User: The target is the resolvase/invertase-type recombinase catalytic domain-containing protein from Roseobacteraceae. Where does my 67-residue minibinder sit on it?

Target: MIAALYLRSATQNDDAIAEQHRSCAAHAAGRGWTVGEVFTDNGYNGLRDDRPGLGALRECLREGRASVVIAEDGVRFFRDLDKLADFAASCEAQGAKLSCVQGIGSMKNLMQRLIKEDIAERQRRTAGRTLA

Starting binder: SDEESAEKMLKIVDKAFDKMEKGELTDKRYKKYMDELDSIPAGSEINKRIKKYLKAFIFINYINYVQ

A model of the two together, with the target as the first chain:
Amino acid sequence: MIAALYLRSATQNDDAIAEQHRSCAAHAAGRGWTVGEVFTDNGYNGLRDDRPGLGALRECLREGRASVVIAEDGVRFFRDLDKLADFAASCEAQGAKLSCVQGIGSMKNLMQRLIKEDIAERQRRTAGRTLA
Amino acid sequence: SDEESAEKMLKIVDKAFDKMEKGELTDKRYKKYMDELDSIPAGSEINKRIKKYLKAFIFINYINYVQ
């Protein structure tokens, strides 16, 4: 597989970018994946959609230049859960994989808590209609 | 019911994550879990959002764990 790397720091921080680069490259090497292009957004907030490195990554995937995208964790792509999920769906539709160095443990716990909160919100809305 | 559908989706994801953690996820199992999620009627906007999140969470990183 040819891997694209995506690196992002919310503040200008060359050391954070360099550490993510080493971590993501080691992750690819451990799986026998070839590192292709590296896209970087240094000093860009994960809530912004108009990141130049992210835009170039989207073009890379649209053109089929990588089969997998590697980041340290999902938050590197988007801090917003809906935008992260939309990005994942776009990758799947294009036949690209996502791979995060941190793995699924902390994301699994966060995901379960967020879904419990959505279920509880639905219950509050139903109770609110009958109580209001 | 909307709550029953959400609970079914959560159980599918719990099984997928368990297989990932145990090194027992295969491409066939991954596709089966995704197809099972798709087969559950969302019905509500809340459940459409939950399904979208859950599919994304299985999709993100499953390639790290697939055998």

Expert: The site spans helices and strands, with a hydrophobic surface including target Leu81, Leu98, Ile104, Met107 and Met111, bordered by charged residues such as Asp82 and Arg122. The binder's first and third helices lie against it. All structures and effects here come from comparing computed predictions, not from measurements. Each design is judged against the template, the best design so far.

User: Could Ala6Leu, Glu45Arg and Tyr53Val weaken the interaction?

Expert: Unlikely; they are predicted to strengthen it, and this design becomes the template. In the third helix, Val53 gives up tyrosine's hydrogen bond to target Asp82 but keeps Leu81 and reaches Leu114. Binder Arg49 now pairs with that aspartate, perhaps using room the ring leaves. Leu6 loses alanine's contact with target Ile119, and position 45 stays unengaged. No mutation can be credited alone.

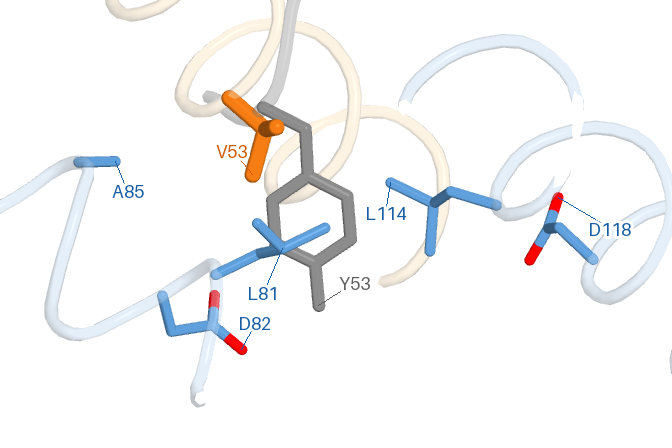
Tyr53Val, with the old side chain gray, the new one orange, and target residues including Leu81, Asp82 and Leu114 blue. Here and below, any dashes link polar atoms that lie close in one sampled model; a bond that most other predictions lack is treated as absent in the text.

User: Is the Met20Tyr, Lys52Leu, Tyr62Phe variant a stronger binder than the template?

Expert: No, it is predicted to be far weaker, with no reliable placement. Leucine cannot form Lys52's salt bridges to target Asp82 and Asp86, which may contribute.

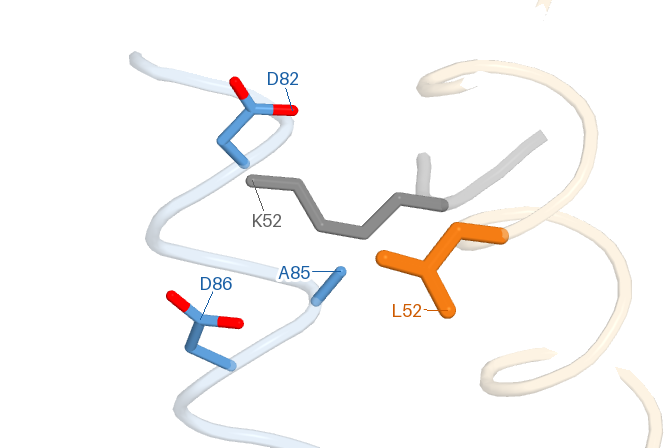
Lys52Leu beside target Asp82, Ala85 and Asp86.

User: What is the expected binding outcome of Leu10Phe with Lys52Tyr?

Expert: Probably greatly diminished binding, and the modelled position is uncertain. The charge facing the target's aspartates is again removed, while phenylalanine adds bulk where Leu10 meets target Ile115.

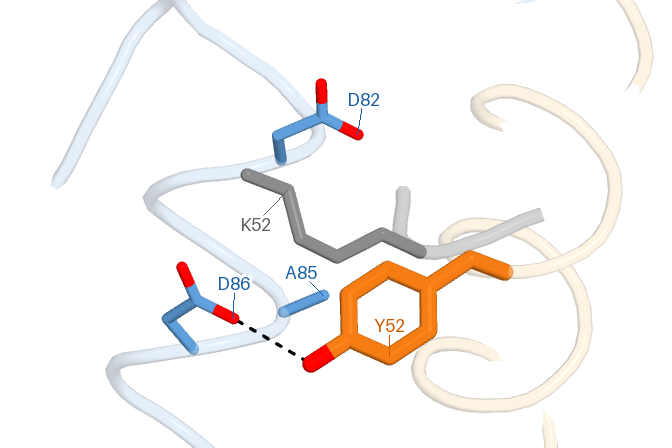
Lys52Tyr beside target Asp82, Ala85 and Asp86.

User: Is binding lost with Leu6Glu, Met20Ile and Glu21Trp?

Expert: Yes, predicted binding declines sharply. Binder positions 20 and 21 largely release target Ile104, and the salt bridge to target Lys108 disappears. Glu6 brings a charge near hydrophobic target Met111 and Ile115, plausibly a poor match.

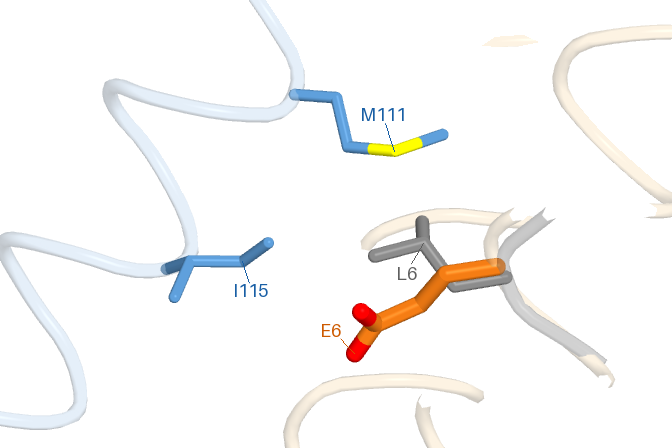
Leu6Glu near target Met111 and Ile115, with the old binder laid onto the new pose.

User: What do Arg49Tyr, Phe59Tyr and Tyr62Thr do to binding?

Expert: They weaken it in the prediction. Tyr49 still touches target Asp82 but cannot pair with its charge. Tyr59 trades packing against target Cys91 and Leu98 for a hydrogen bond to the Ala96 backbone, and Thr62 loses a faint contact with target Lys97.

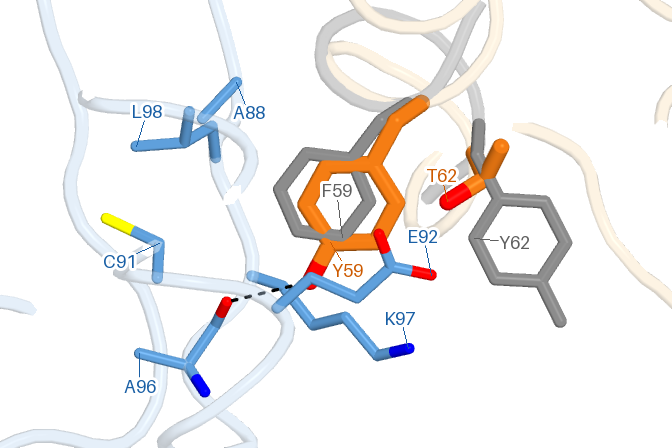
Phe59Tyr and Tyr62Thr with target Cys91, Ala96, Lys97 and Leu98.

User: Could Phe17Tyr, Ile60Leu and Ile63Glu weaken the interaction?

Expert: Yes, a large weakening is predicted. Tyr17 keeps the same neighbours, and Glu63 gains a salt bridge to target Arg31, but Leu60 loses target Ala88 and Met107. Isoleucine's branching may fit this hydrophobic patch better.

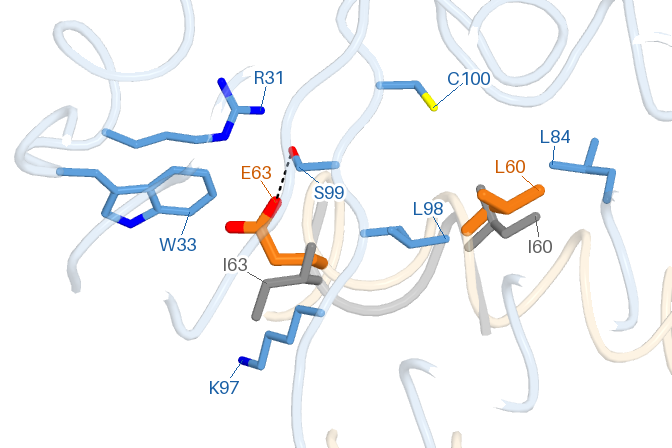
Ile60Leu and Ile63Glu with target Arg31, Trp33, Leu84 and Leu98.

User: Does the Glu21Phe, Phe57Tyr, Phe59Tyr variant bind more strongly?

Expert: No, it is computed to be much weaker, and the binder shifts. Phe21 loses glutamate's contacts with target Ile104 and Lys108. Both tyrosines hydrogen-bond to the target backbone, but Tyr57 leaves target Leu81 and Met111, suggesting the hydroxyls are satisfied at the expense of packing.

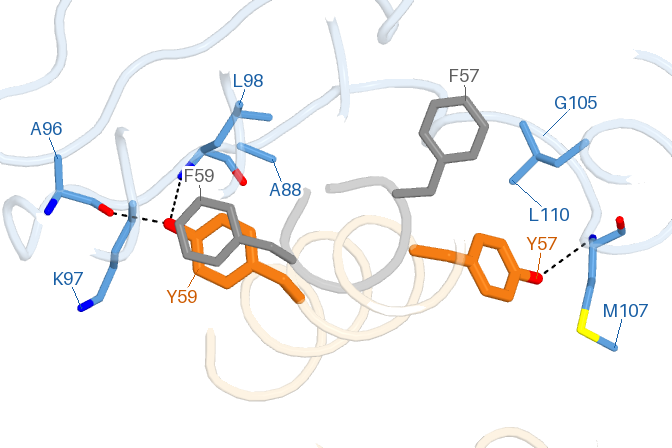
Phe59Tyr and Phe57Tyr with target Ala96, Leu98, Met107 and Leu110.

User: What should I expect from Ile46Tyr, Lys52Tyr and Asn61Ile?

Expert: Much poorer predicted binding, without a dependable structure. The side chains that pair with the target's aspartates and hydrogen-bond to its Ile104 backbone are both gone, and a bulky ring replaces Ile46 beside target Arg122 and Arg125.

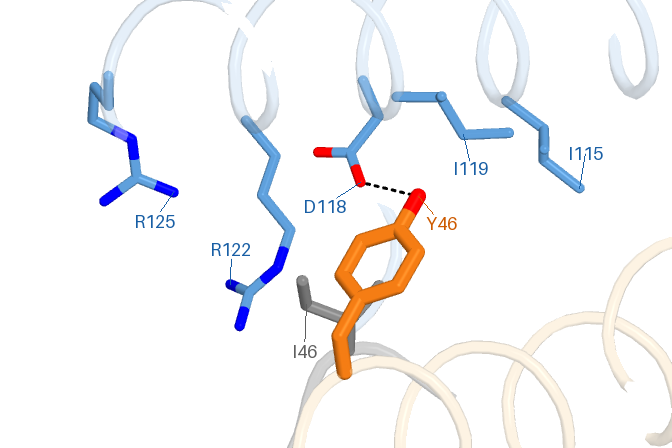
Ile46Tyr near target Asp118, Arg122 and Arg125.

User: Is binding lost with Glu21Thr, Phe57Leu and Tyr65Gly?

Expert: Yes, modelled binding declines. Thr21 drops the salt bridge to target Lys108, Leu57 touches target Leu110 and Met111 but no longer Leu81 or Met107, and Gly65 releases target Ile104. The smaller residues seem to leave too much surface uncovered.

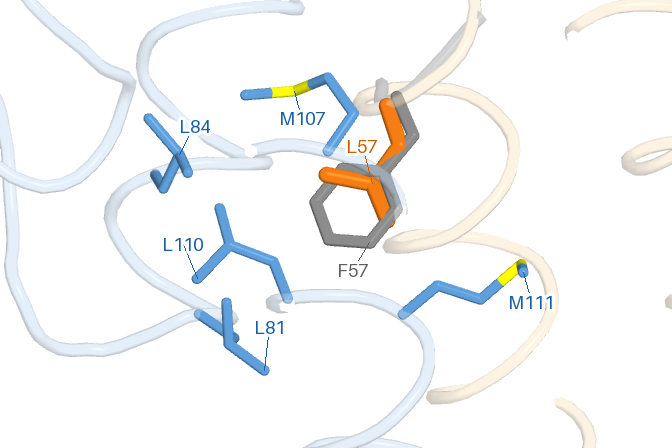
Phe57Leu among target Leu81, Met107, Leu110 and Met111.

User: What do Arg49Asn and Ile63Ala do to binding?

Expert: They are predicted to weaken it greatly. Short, neutral Asn49 only grazes target Asp82, the arginine's charge partner. Ala63 keeps target Lys97 but falls short of Trp33 and Ser99. Either loss could matter.

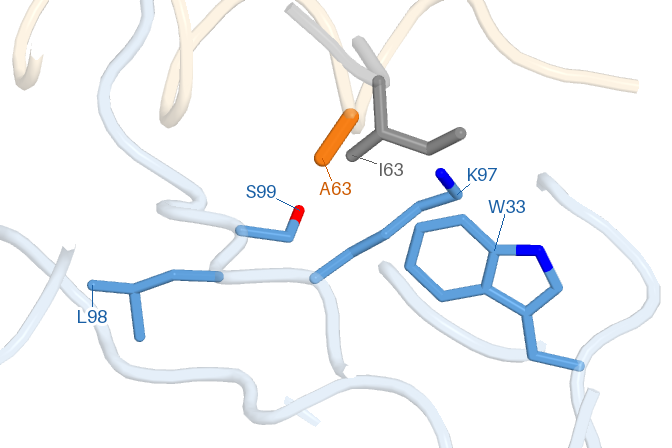
Ile63Ala beside target Trp33, Lys97 and Ser99.

User: Could Phe17Tyr, Asn47Tyr and Ile60Leu weaken the interaction?

Expert: Yes, severely, according to the prediction, which cannot settle on a placement. In the template, Asn47 hydrogen-bonds to target Arg122, and tyrosine may disrupt that. Tyr17 and Leu60 again come together, so their effects remain entangled.

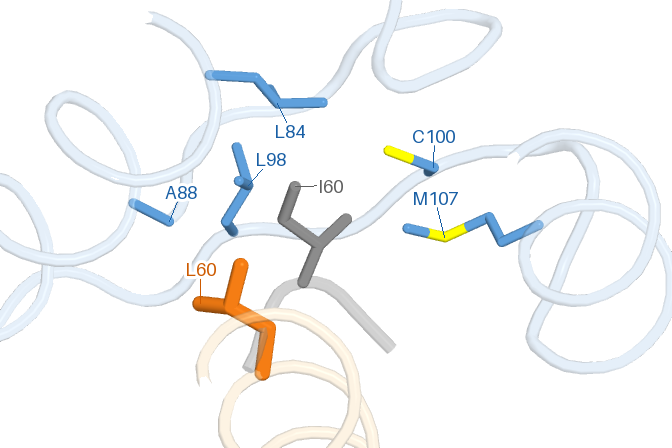
Ile60Leu among target Leu84, Ala88, Leu98 and Met107.

User: Is the Met20Leu, Lys52Arg, Phe59Ala variant stronger than the template?

Expert: No, it is expected to be far weaker. Leu20 still meets target Ile104, and Arg52 preserves the salt bridges. Ala59, however, loses all the ring's contacts, and neighbouring Ile60 comes away from target Leu84 and Ala88. The missing ring is the likeliest cause.

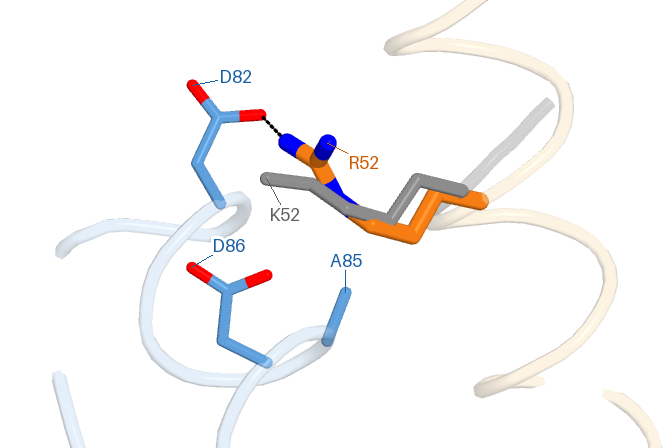
Lys52Arg beside target Asp82, Ala85 and Asp86.

User: What is the expected outcome of Ile46Leu with Ile50Val?

Expert: Improved binding is predicted, and both mutations join the template. Leu46 keeps target Arg122 and Arg125 and adds Glu121, while Val50 keeps target Asp118 and adds Leu114. Together they may seat the third helix more snugly, since even charged side chains offer carbon stems for packing.

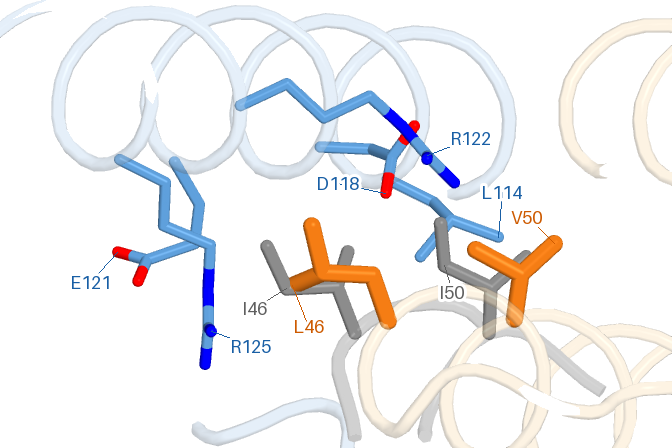
Ile46Leu and Ile50Val with target Leu114, Asp118, Glu121 and Arg122.

User: Is binding lost with Leu6Ser and Tyr62Asn?

Expert: Yes, computed binding falls steeply. Asn62 loses tyrosine's packing against target Lys97, while Ser6 meets target Ile119. Elsewhere, binder Glu21 loses its salt bridge to target Lys108, but other contacts form, so the size of the drop is not well explained.

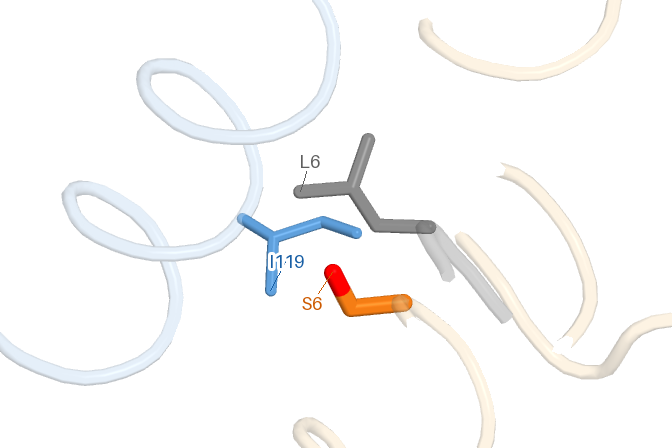
Leu6Ser near target Ile119, with the old binder laid onto the new pose.

User: What do Phe17Trp, Ile60Tyr and Asn61Trp do to binding?

Expert: They greatly weaken predicted binding and leave no trustworthy arrangement. All the replaced residues touch target Met107 in the template, so larger rings may overcrowd that area.

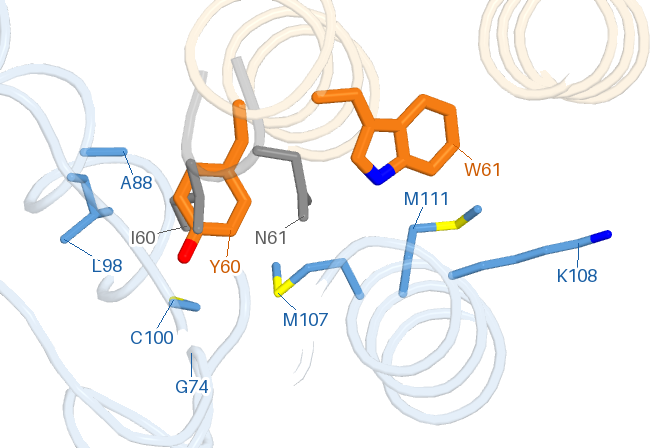
Ile60Tyr and Asn61Trp near target Ala88, Leu98, Met107 and Met111.

User: Could Leu6Glu, Arg49Leu and Ile60Val weaken the interaction?

Expert: Yes, a major loss is expected, with the new contacts unresolved. Leu49 cannot keep arginine's salt bridges to target Asp82 and Glu117, and Val60 may underfill the space isoleucine occupies.

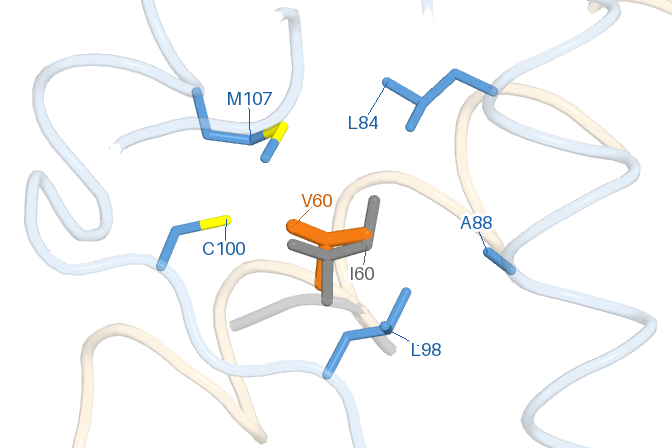
Ile60Val among target Leu84, Ala88, Leu98 and Met107, with the variant laid onto the template's pose.

User: Is the Asp27Glu, Phe57Lys variant a stronger binder?

Expert: No, it is predicted to be far weaker and cannot be placed reliably. Asp27, in the binder's second helix, makes no lasting target contact. Suspicion therefore falls on Lys57, which puts a charge where a ring sits among target leucines and methionines.

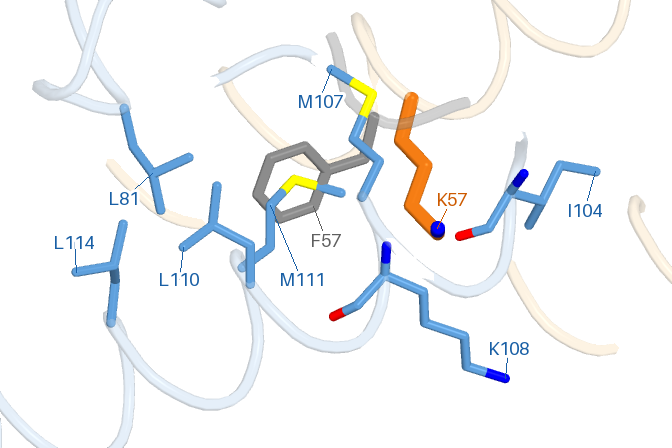
Phe57Lys among target Leu81, Met107, Met111 and Leu114.

User: Which design is best overall?

Expert: The one carrying Ala6Leu, Glu45Arg, Ile46Leu, Ile50Val and Tyr53Val. It is predicted to bind better than the start, with a confidently modelled interface.

Final binder: SDEESLEKMLKIVDKAFDKMEKGELTDKRYKKYMDELDSIPAGSRLNKRVKKVLKAFIFINYINYVQ

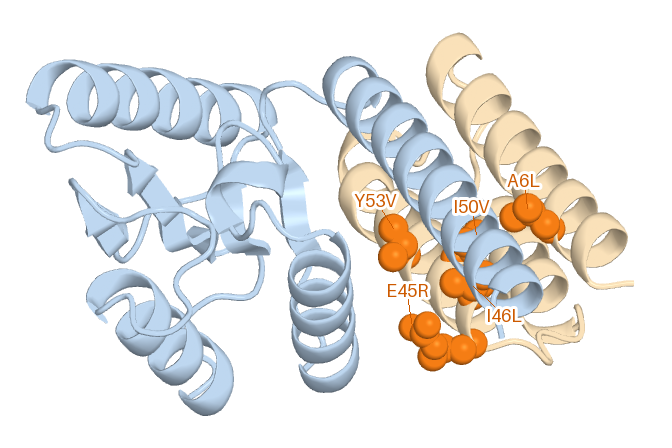
The final complex, with the target pale blue, the binder pale orange and the mutated side chains as orange spheres.

User: What does this target want from a binder?

Expert: The predictions favor a hydrophobic face on the binder's third helix: phenylalanines at 57 and 59, isoleucines at 60 and 63, leucine at 46, and compact valines at 50 and 53. Around it, they favor positive charges at 49 and 52 facing target Asp82 and nearby acids, Glu21 facing target Lys108, and Asn61 and Tyr65 holding the backbone of target Ile104.

Because the mutations come in groups, each preference is an inference. On that basis, the predictions argue against removing those charge pairs, shrinking the central rings or making them polar, and replacing binder Ile60. New hydrogen bonds do not appear to repay lost hydrophobic packing.